User: The target is a bacterial DUF1108 family protein: MYYKTDDVCQKIINVDGFDFRLRVKKRAYSVEIVVLDHEGNSIDGILVSDENDLYTALDILKQSIYEWIGY

The starting nanobody, numbered sequentially, is: QVQLQESGGGLVQAGSSLRLACAATGSTSSINKMGWYRQAPGKQRGMVAIIKRGGSTNYADSVKGRFTISRDNAKNTVYLQMNSLKPEDTATYYCHALSLIRSGGFWEIEYYWGQGTQVTVSS

This is the structural model for those sequences.
């Protein structure tokens, strides 16, 4: 996936009836991935410098979403 | 930073058991998952067993039912119990760790490898 330094991509995702915002921002040498709640508060975030780590990073953030929900 | 030290390898006959250990030192609270990979001569390094911080495990199909990964949190040590060993299990076994480092409000991923321990299974 191509990003410019000032590009930000966002997607709303629904997990167990709760809306979250997944924000992806390209930095000079890394990609910033943040999960926000429906009010825009940051739940957690991770910097990824190797694109081969993107799925691992998303799995880590998914764990943070489940912890936020409280099960 | 994390240092990994493997032990427990050796030469055994088919059908035997071995228990590998990997002791982690340093910033061990940062470890998100640990596991074992192996590499035989002429082959690519492949996953054998992984255990995540939350306790969930994953195994390569070739070892399911024979190998068990476990963790002792008090010792920061991961074990691989290898039962019913076969000649095709012969390989160098490497301990692997994935760590999450907190920097500026973000996690960053770091990988660590042990030096490897030889397991040789004769028929």
């Amino acid at each position: 996936m191509y990003y410019k330094t000032d590009d930000v991509c966002q997607k709303i995702i629904n997990v167990d009836g709760f809306d979250f915002r997944l924000r992806v921002k390209k930095r000079a040498y890394s990609v910033e991935i943040v999960v926000l709640d429906h009010e825009g508060n940051s739940i957690d975030g991770i910097l990824v410098s190797d694109e081969n780590d993107l799925y691992t990073a998303l799995d880590i953030l998914k764990q943070s979403i489940y912890e936020w929900i409280g099960y | 930073q994390v240092q990994l030290q493997e032990s427990g390898g050796g030469l055994v006959q088919a059908g035997s058991s071995l228990r590998l250990a990997c002791a982690a030192t340093g910033s061990t609270s940062s470890i998100n998952k640990m596991g074992w990979y192996r590499q035989a001569p002429g082959k690519q390094r492949g996953m054998v067993a992984i255990i995540k911080r939350g306790g969930s495990t994953n195994y390569a199909d070739s070892v399911k039912g024979r190998f068990t990964i476990s963790r002792d949190n008090a010792k920061n040590t991961v074990y691989l119990q290898m039962n019913s060993l076969k000649p095709e299990d012969t390989a160098t076994y490497y301990c692997h760790a994935l760590s999450l480092i907190r920097s500026g409000g973000f996690w960053e991923i770091e990988y660590y490898w042990g030096q490897g321990t030889q397991v040789t299974v004769s028929s």

Every structure and every effect on binding here is a computational call, not a measurement.

Is Leu98→Gln + Phe106→Ser bad news for binding? In the binder's CDR3 loop, Leu98 grazes target Thr56, while Phe106 lies against target Glu32, Val34, Gly45, Ile46 and Leu47.

Expert: Yes, predicted binding suffers badly, and no reliable pose emerges. Losing nonpolar contact is a plausible cause, though neither swap can be blamed individually. The starting design remains the reference, our best so far.

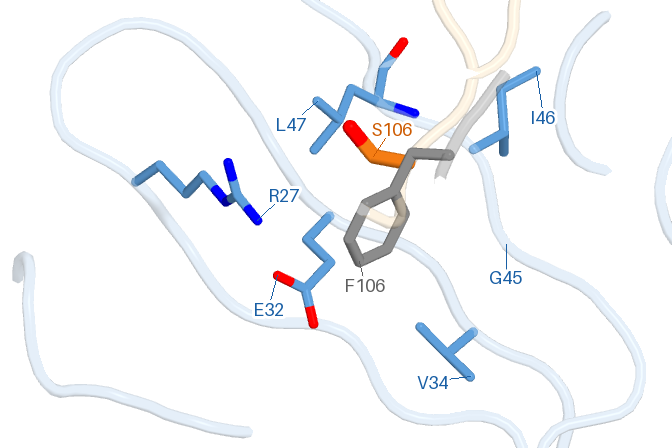
Phe106→Ser overlaid on the earlier pose near target Val34 and Leu47, with the old side chain gray, the new orange and target residues blue. In every panel, a dashed line is a polar contact in that particular model; the description keeps to bonds found in a majority of the models.

User: How would you classify Leu100→Ile? This CDR3 leucine rests on the target's helical Ile60.

Expert: Affinity-reducing, by prediction, with the binder's placement uncertain. Isoleucine is equally greasy but branches nearer the backbone, so shape may matter here. Leu100 stays.

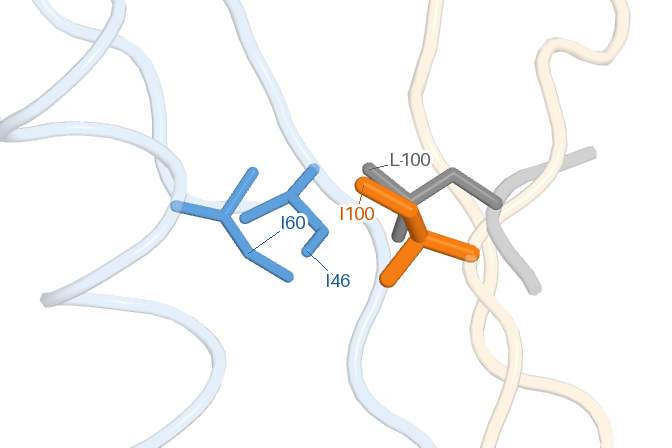
Leu100→Ile beside target Ile46 and Ile60.

User: After Ile109→Arg, how well does it bind? Ile109, in CDR3, touches target Ile46 and Ile60.

Expert: Far less well, the prediction says, with no dependable pose. A charged side chain probably sits poorly between those hydrophobic residues.

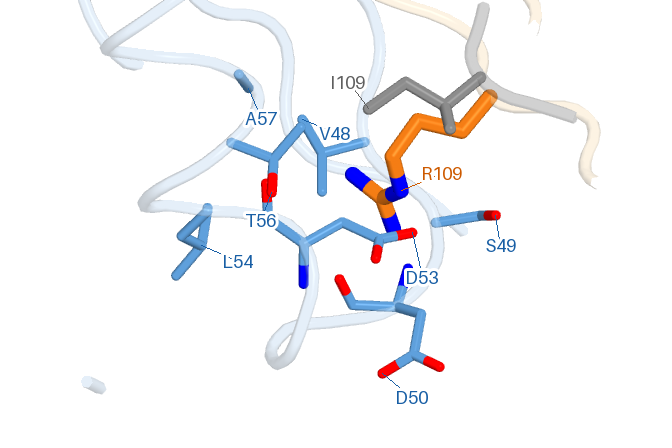
Ile109→Arg overlaid on the earlier pose near target Asp53 and Ala57.

User: What's your verdict on Ile109→Thr + Tyr111→Arg? Besides Ile109's hydrophobic contacts, this involves CDR3's Tyr111, which leans on target Asp53 and hydrogen-bonds to it.

Expert: Very unfavourable: computed binding plunges and the pose is unresolved. Threonine offers less nonpolar surface and arginine lacks the ring, so either could be responsible.

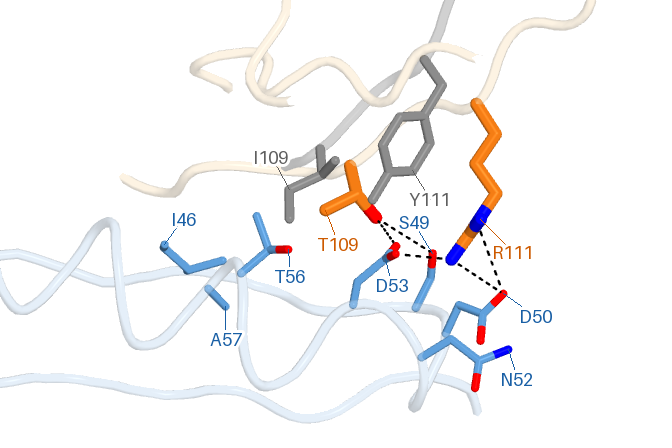
Ile109→Thr + Tyr111→Arg near target Ile46 and Asp53.

User: What happens with Trp107→Leu? This CDR3 tryptophan hydrogen-bonds to target Asp44, touches Ile46, and pairs its backbone with Gly45 and Leu47.

Expert: Predicted binding increases, making this variant the reference. Leucine keeps the backbone pairing and Ile46 contact but loses the Asp44 bond. That bond appears dispensable, although the contacts don't explain the gain.

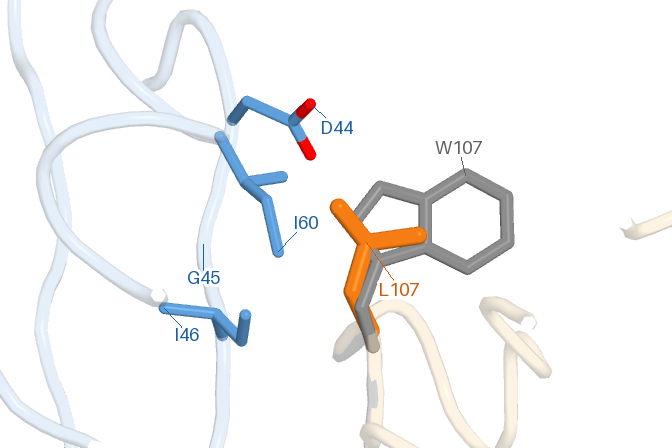
Trp107→Leu beside target Asp44, Gly45 and Ile46.

User: Is Tyr111→His bad news, given the tyrosine's hydrogen bond and close contact with target Asp53?

Expert: No, predicted binding rises sharply, and His111 joins the reference. Histidine preserves both interactions, and binder Ile109 now also reaches target Ala57. The smaller ring may let the loop settle closer to the helix.

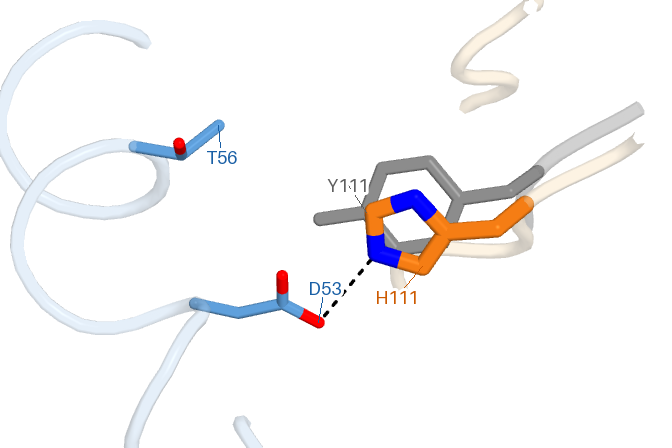
Tyr111→His beside target Asp53 and Thr56.

User: Does Ile109→Tyr enhance affinity, reduce it or leave it alone? Ile109 now nestles among target Ile46, Asp53, Ala57 and Ile60.

Expert: It reduces predicted affinity. Tyrosine hydrogen-bonds to target Asp53 and the Ser49 backbone and touches Val48, while binder Leu98 and Leu107 gain contacts. However, it leaves Ala57 and Ile60, and binder His111 no longer presses against Asp53. The original fit seems worth more than the added bonds, so Ile109 stays.

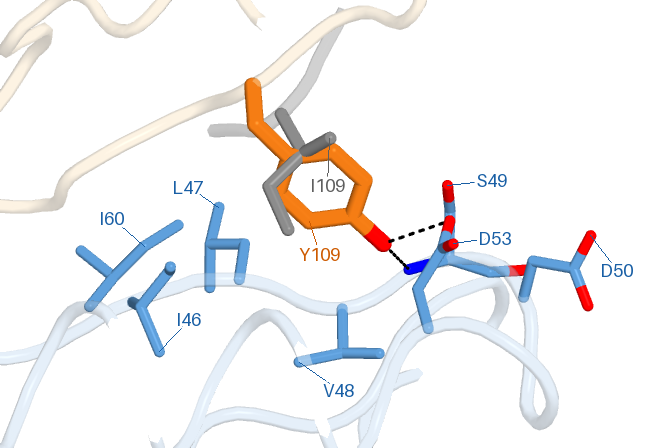
Ile109→Tyr near target Val48, Ser49 and Asp53.

User: How well does it bind after Phe106→Leu? The ring covers target Glu32, Val34, Gly45, Ile46 and Leu47.

Expert: Probably about as well as before, by prediction. Leucine keeps only Glu32 and Gly45, suggesting that the ring's full reach isn't essential. The reference retains Phe106.

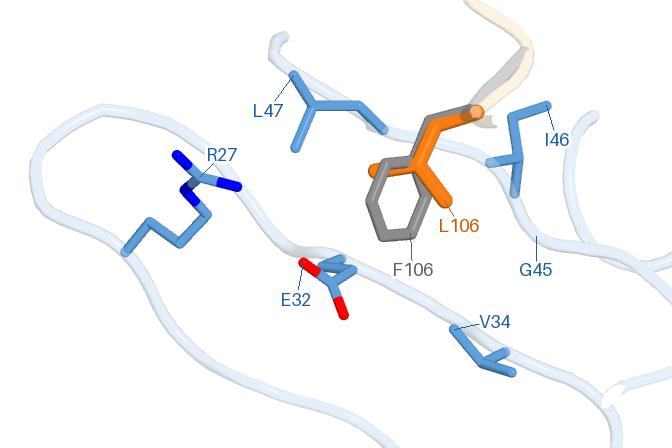
Phe106→Leu near target Glu32, Val34 and Gly45.

User: And the verdict on Asn32→Tyr + Lys33→Leu, in CDR1? Asn32 just brushes target Ile60 and Gln63, and Lys33 skims Thr56.

Expert: Favourable: modelled binding goes up, and both swaps enter the reference. Tyr32 hydrogen-bonds to target Asp59 and rests on Ile60, while Leu33 makes no lasting contact. That points toward the tyrosine, but this variant cannot apportion the credit.

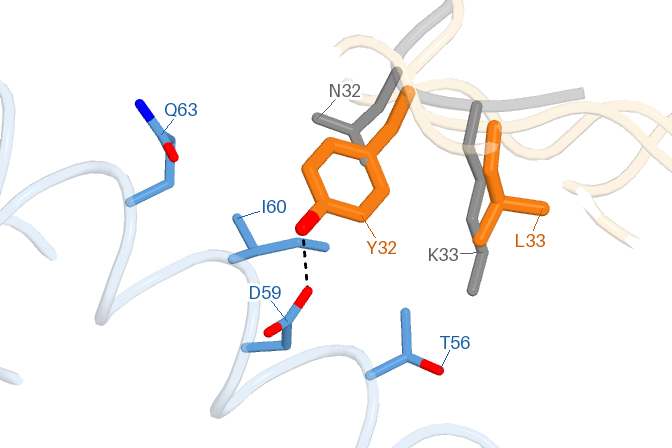
Asn32→Tyr + Lys33→Leu near target Thr56, Asp59 and Ile60.

User: Suppose Tyr32→Leu replaces that tyrosine, which touches target Ile60 and bonds to Asp59. What happens?

Expert: Predicted binding decreases. Leucine still meets Ile60, and binder Ile109 picks up target Thr56, but the Asp59 bond disappears. Hydrophobic contact alone appears insufficient, so Tyr32 stays.

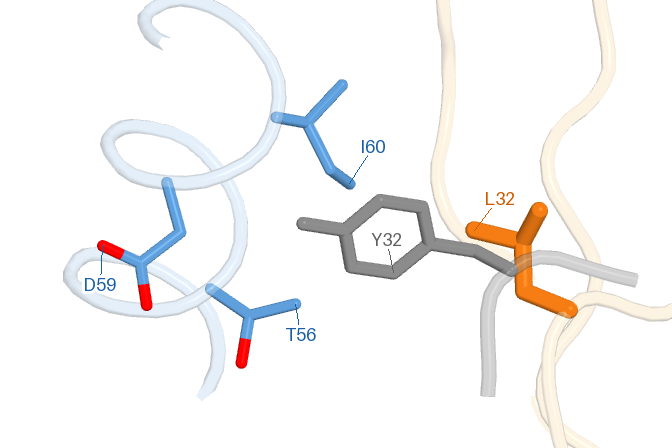
Tyr32→Leu beside target Asp59 and Ile60.

User: Does Phe106→Asp + Leu107→Ser hurt? Phe106 spans the target's strand surface around Val34, while Leu107 touches Ile46 and pairs with the Gly45 and Leu47 backbone.

Expert: Yes, predicted binding suffers severely, leaving no trustworthy pose. Both swaps remove nonpolar surface, and aspartate may also repel target Glu32. Their separate effects are unknown.

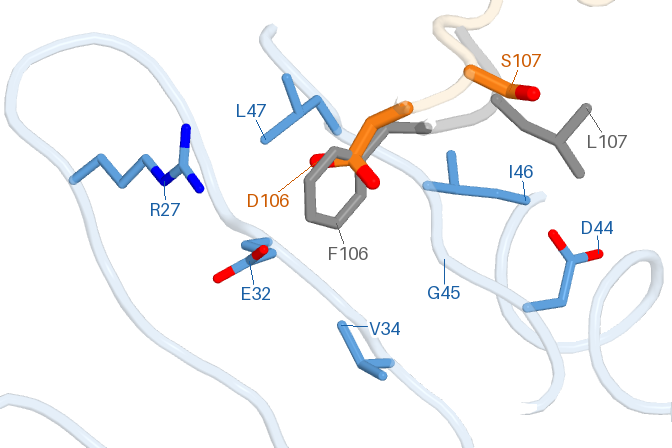
Phe106→Asp + Leu107→Ser near target Glu32, Val34 and Ile46.

User: How do you classify Phe106→Val + Ile109→Leu? Phe106 covers that same strand patch, and Ile109 touches target Ile46, Asp53, Ala57 and Ile60.

Expert: Affinity-reducing, as modelled. Valine reaches only Gly45 and Leu47, and leucine only Ile46 and Asp53. Both remain hydrophobic, so poorer coverage at either site may explain the drop. Neither is kept.

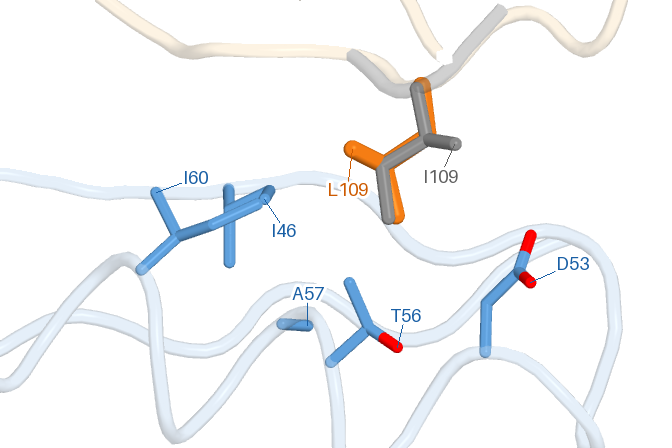
Ile109→Leu near target Ile46, Asp53, Ala57 and Ile60.

User: How well does it bind after Tyr32→Phe + Leu107→Tyr? Tyr32 engages target Asp59 and Ile60, and Leu107 lies along Gly45, Ile46 and Leu47.

Expert: Much less well, according to the prediction. Phe32 touches target Thr56 and Ile60 but has no hydroxyl for Asp59. Tyr107 keeps leucine's interactions and adds contact with Asp44. The missing bond, the extra bulk at 107, or both could account for it.

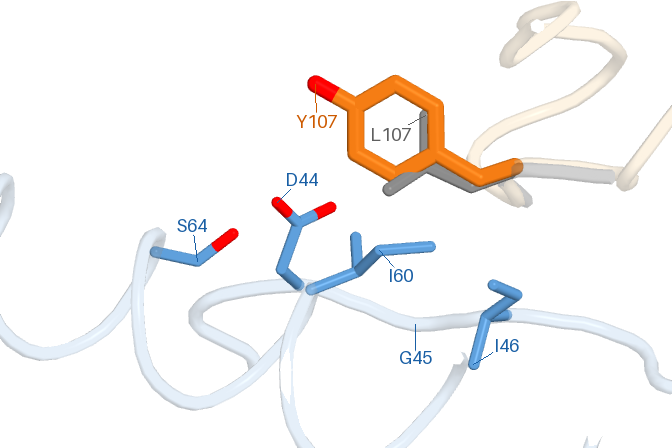
Leu107→Tyr beside target Asp44, Gly45 and Ile46.

User: What verdict does Tyr32→Arg get? Again, the tyrosine bonds to target Asp59 and leans on Ile60.

Expert: Unfavourable: computed binding goes down. Arginine could in principle pair with Asp59, yet it holds no steady contact, although binder Ile109 gains target Thr56. Opposite charge seems no substitute for a well-placed ring and hydroxyl.

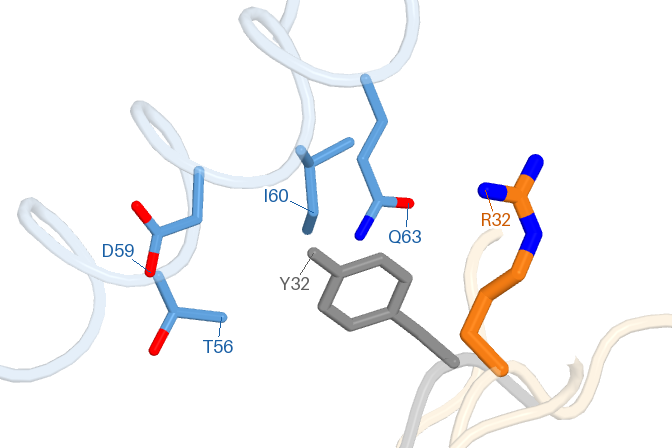
Tyr32→Arg near target Asp59, Ile60 and Gln63.

User: What happens with Phe106→Leu now that the reference has Tyr32 and Leu33? The ring still covers target Glu32, Val34 and Gly45 through Leu47.

Expert: Predicted binding stays put. Leucine again touches only Glu32 and Gly45, so the tolerance appears to survive the CDR1 swaps. Phe106 remains.

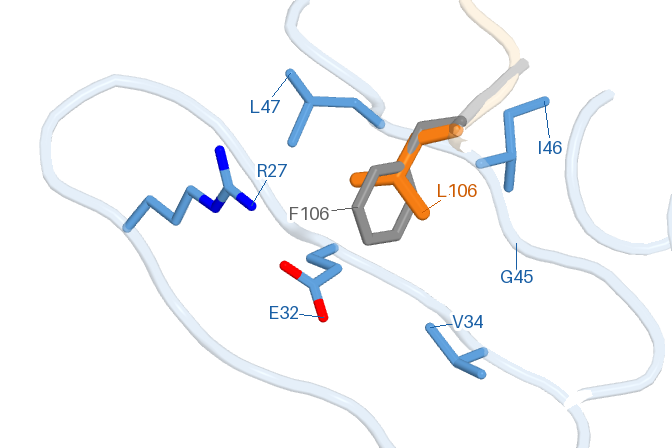
Phe106→Leu near target Glu32, Gly45 and Leu47.

User: Is Ile109→Phe bad news? The isoleucine sits between target Ile46 and the helix residues Asp53, Ala57 and Ile60.

Expert: Yes, predicted binding suffers. Phenylalanine keeps those contacts, and both it and binder Tyr32 gain target Thr56. But binder His111 loses its snug contact with Asp53, just as with Tyr109, suggesting that a ring here crowds its neighbour.

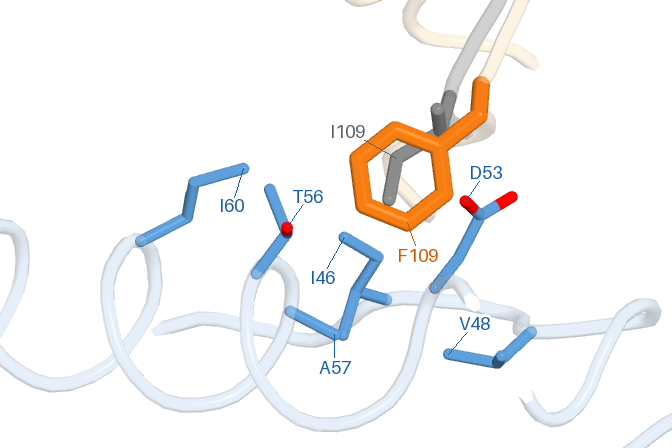
Ile109→Phe near target Ile46, Asp53, Thr56 and Ala57.

User: Which class does Leu107→Trp + Ile109→Phe fall into? Leu107 lies along target Gly45 through Leu47, and Ile109 bridges Ile46 and the helix.

Expert: Affinity-reducing, by prediction. Trp107 restores the hydrogen bond to target Asp44, and Phe109 and binder Tyr32 again reach Thr56. Each of these larger residues has also trailed its smaller counterpart in a single swap, so added bulk probably fits less well despite the extra contacts.

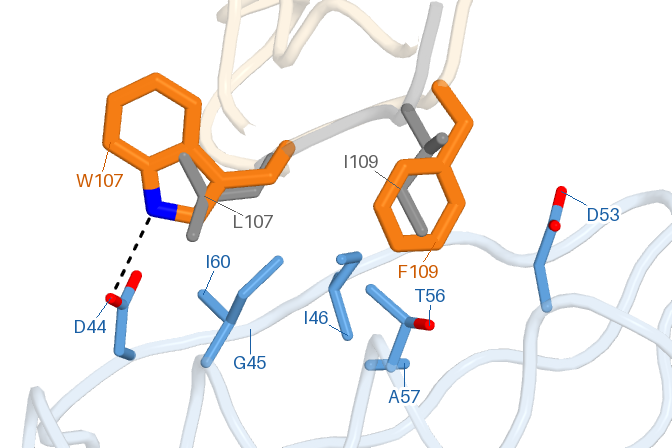
Leu107→Trp + Ile109→Phe near target Asp44, Ile46 and Thr56.

User: Which design comes out best overall?

Expert: The one carrying Asn32→Tyr + Lys33→Leu + Trp107→Leu + Tyr111→His. It is predicted to bind far better than the start, with a confidently modelled interface.

Its sequence is: QVQLQESGGGLVQAGSSLRLACAATGSTSSIYLMGWYRQAPGKQRGMVAIIKRGGSTNYADSVKGRFTISRDNAKNTVYLQMNSLKPEDTATYYCHALSLIRSGGFLEIEHYWGQGTQVTVSS

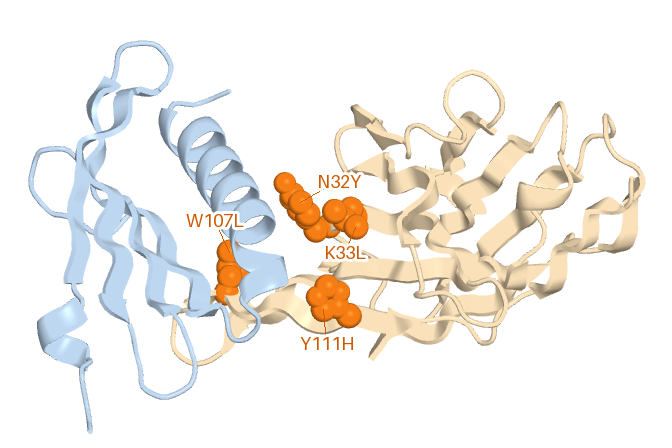
The final complex, with the target pale blue, the binder pale orange and side chains that differ from the start as orange spheres.

User: What does this target want from a binder?

Expert: The predictions favour a CDR3 that pairs its backbone with target Gly45 and Leu47 and brings well-fitted hydrophobic side chains to Ile46 and Ile60. On the binder, that means leucine at 100, leucine rather than tryptophan at 107, and isoleucine at 109, where every replacement tried fares worse. Position 106 accepts phenylalanine or leucine.

Around that core, they favour polar rings facing the target's aspartates: binder His111 for Asp53 and Tyr32 for Asp59. Binder Lys52 and Arg102 form salt bridges to target Asp59 and Asp44, and binder Glu108 touches Leu47, though no variant tests these positions.

The predictions argue against polar or charged residues in the hydrophobic core, aromatic bulk at 109, and giving up Tyr32's hydrogen bond. Extra contacts or an opposite charge do not by themselves improve predicted binding, and fit appears to matter more.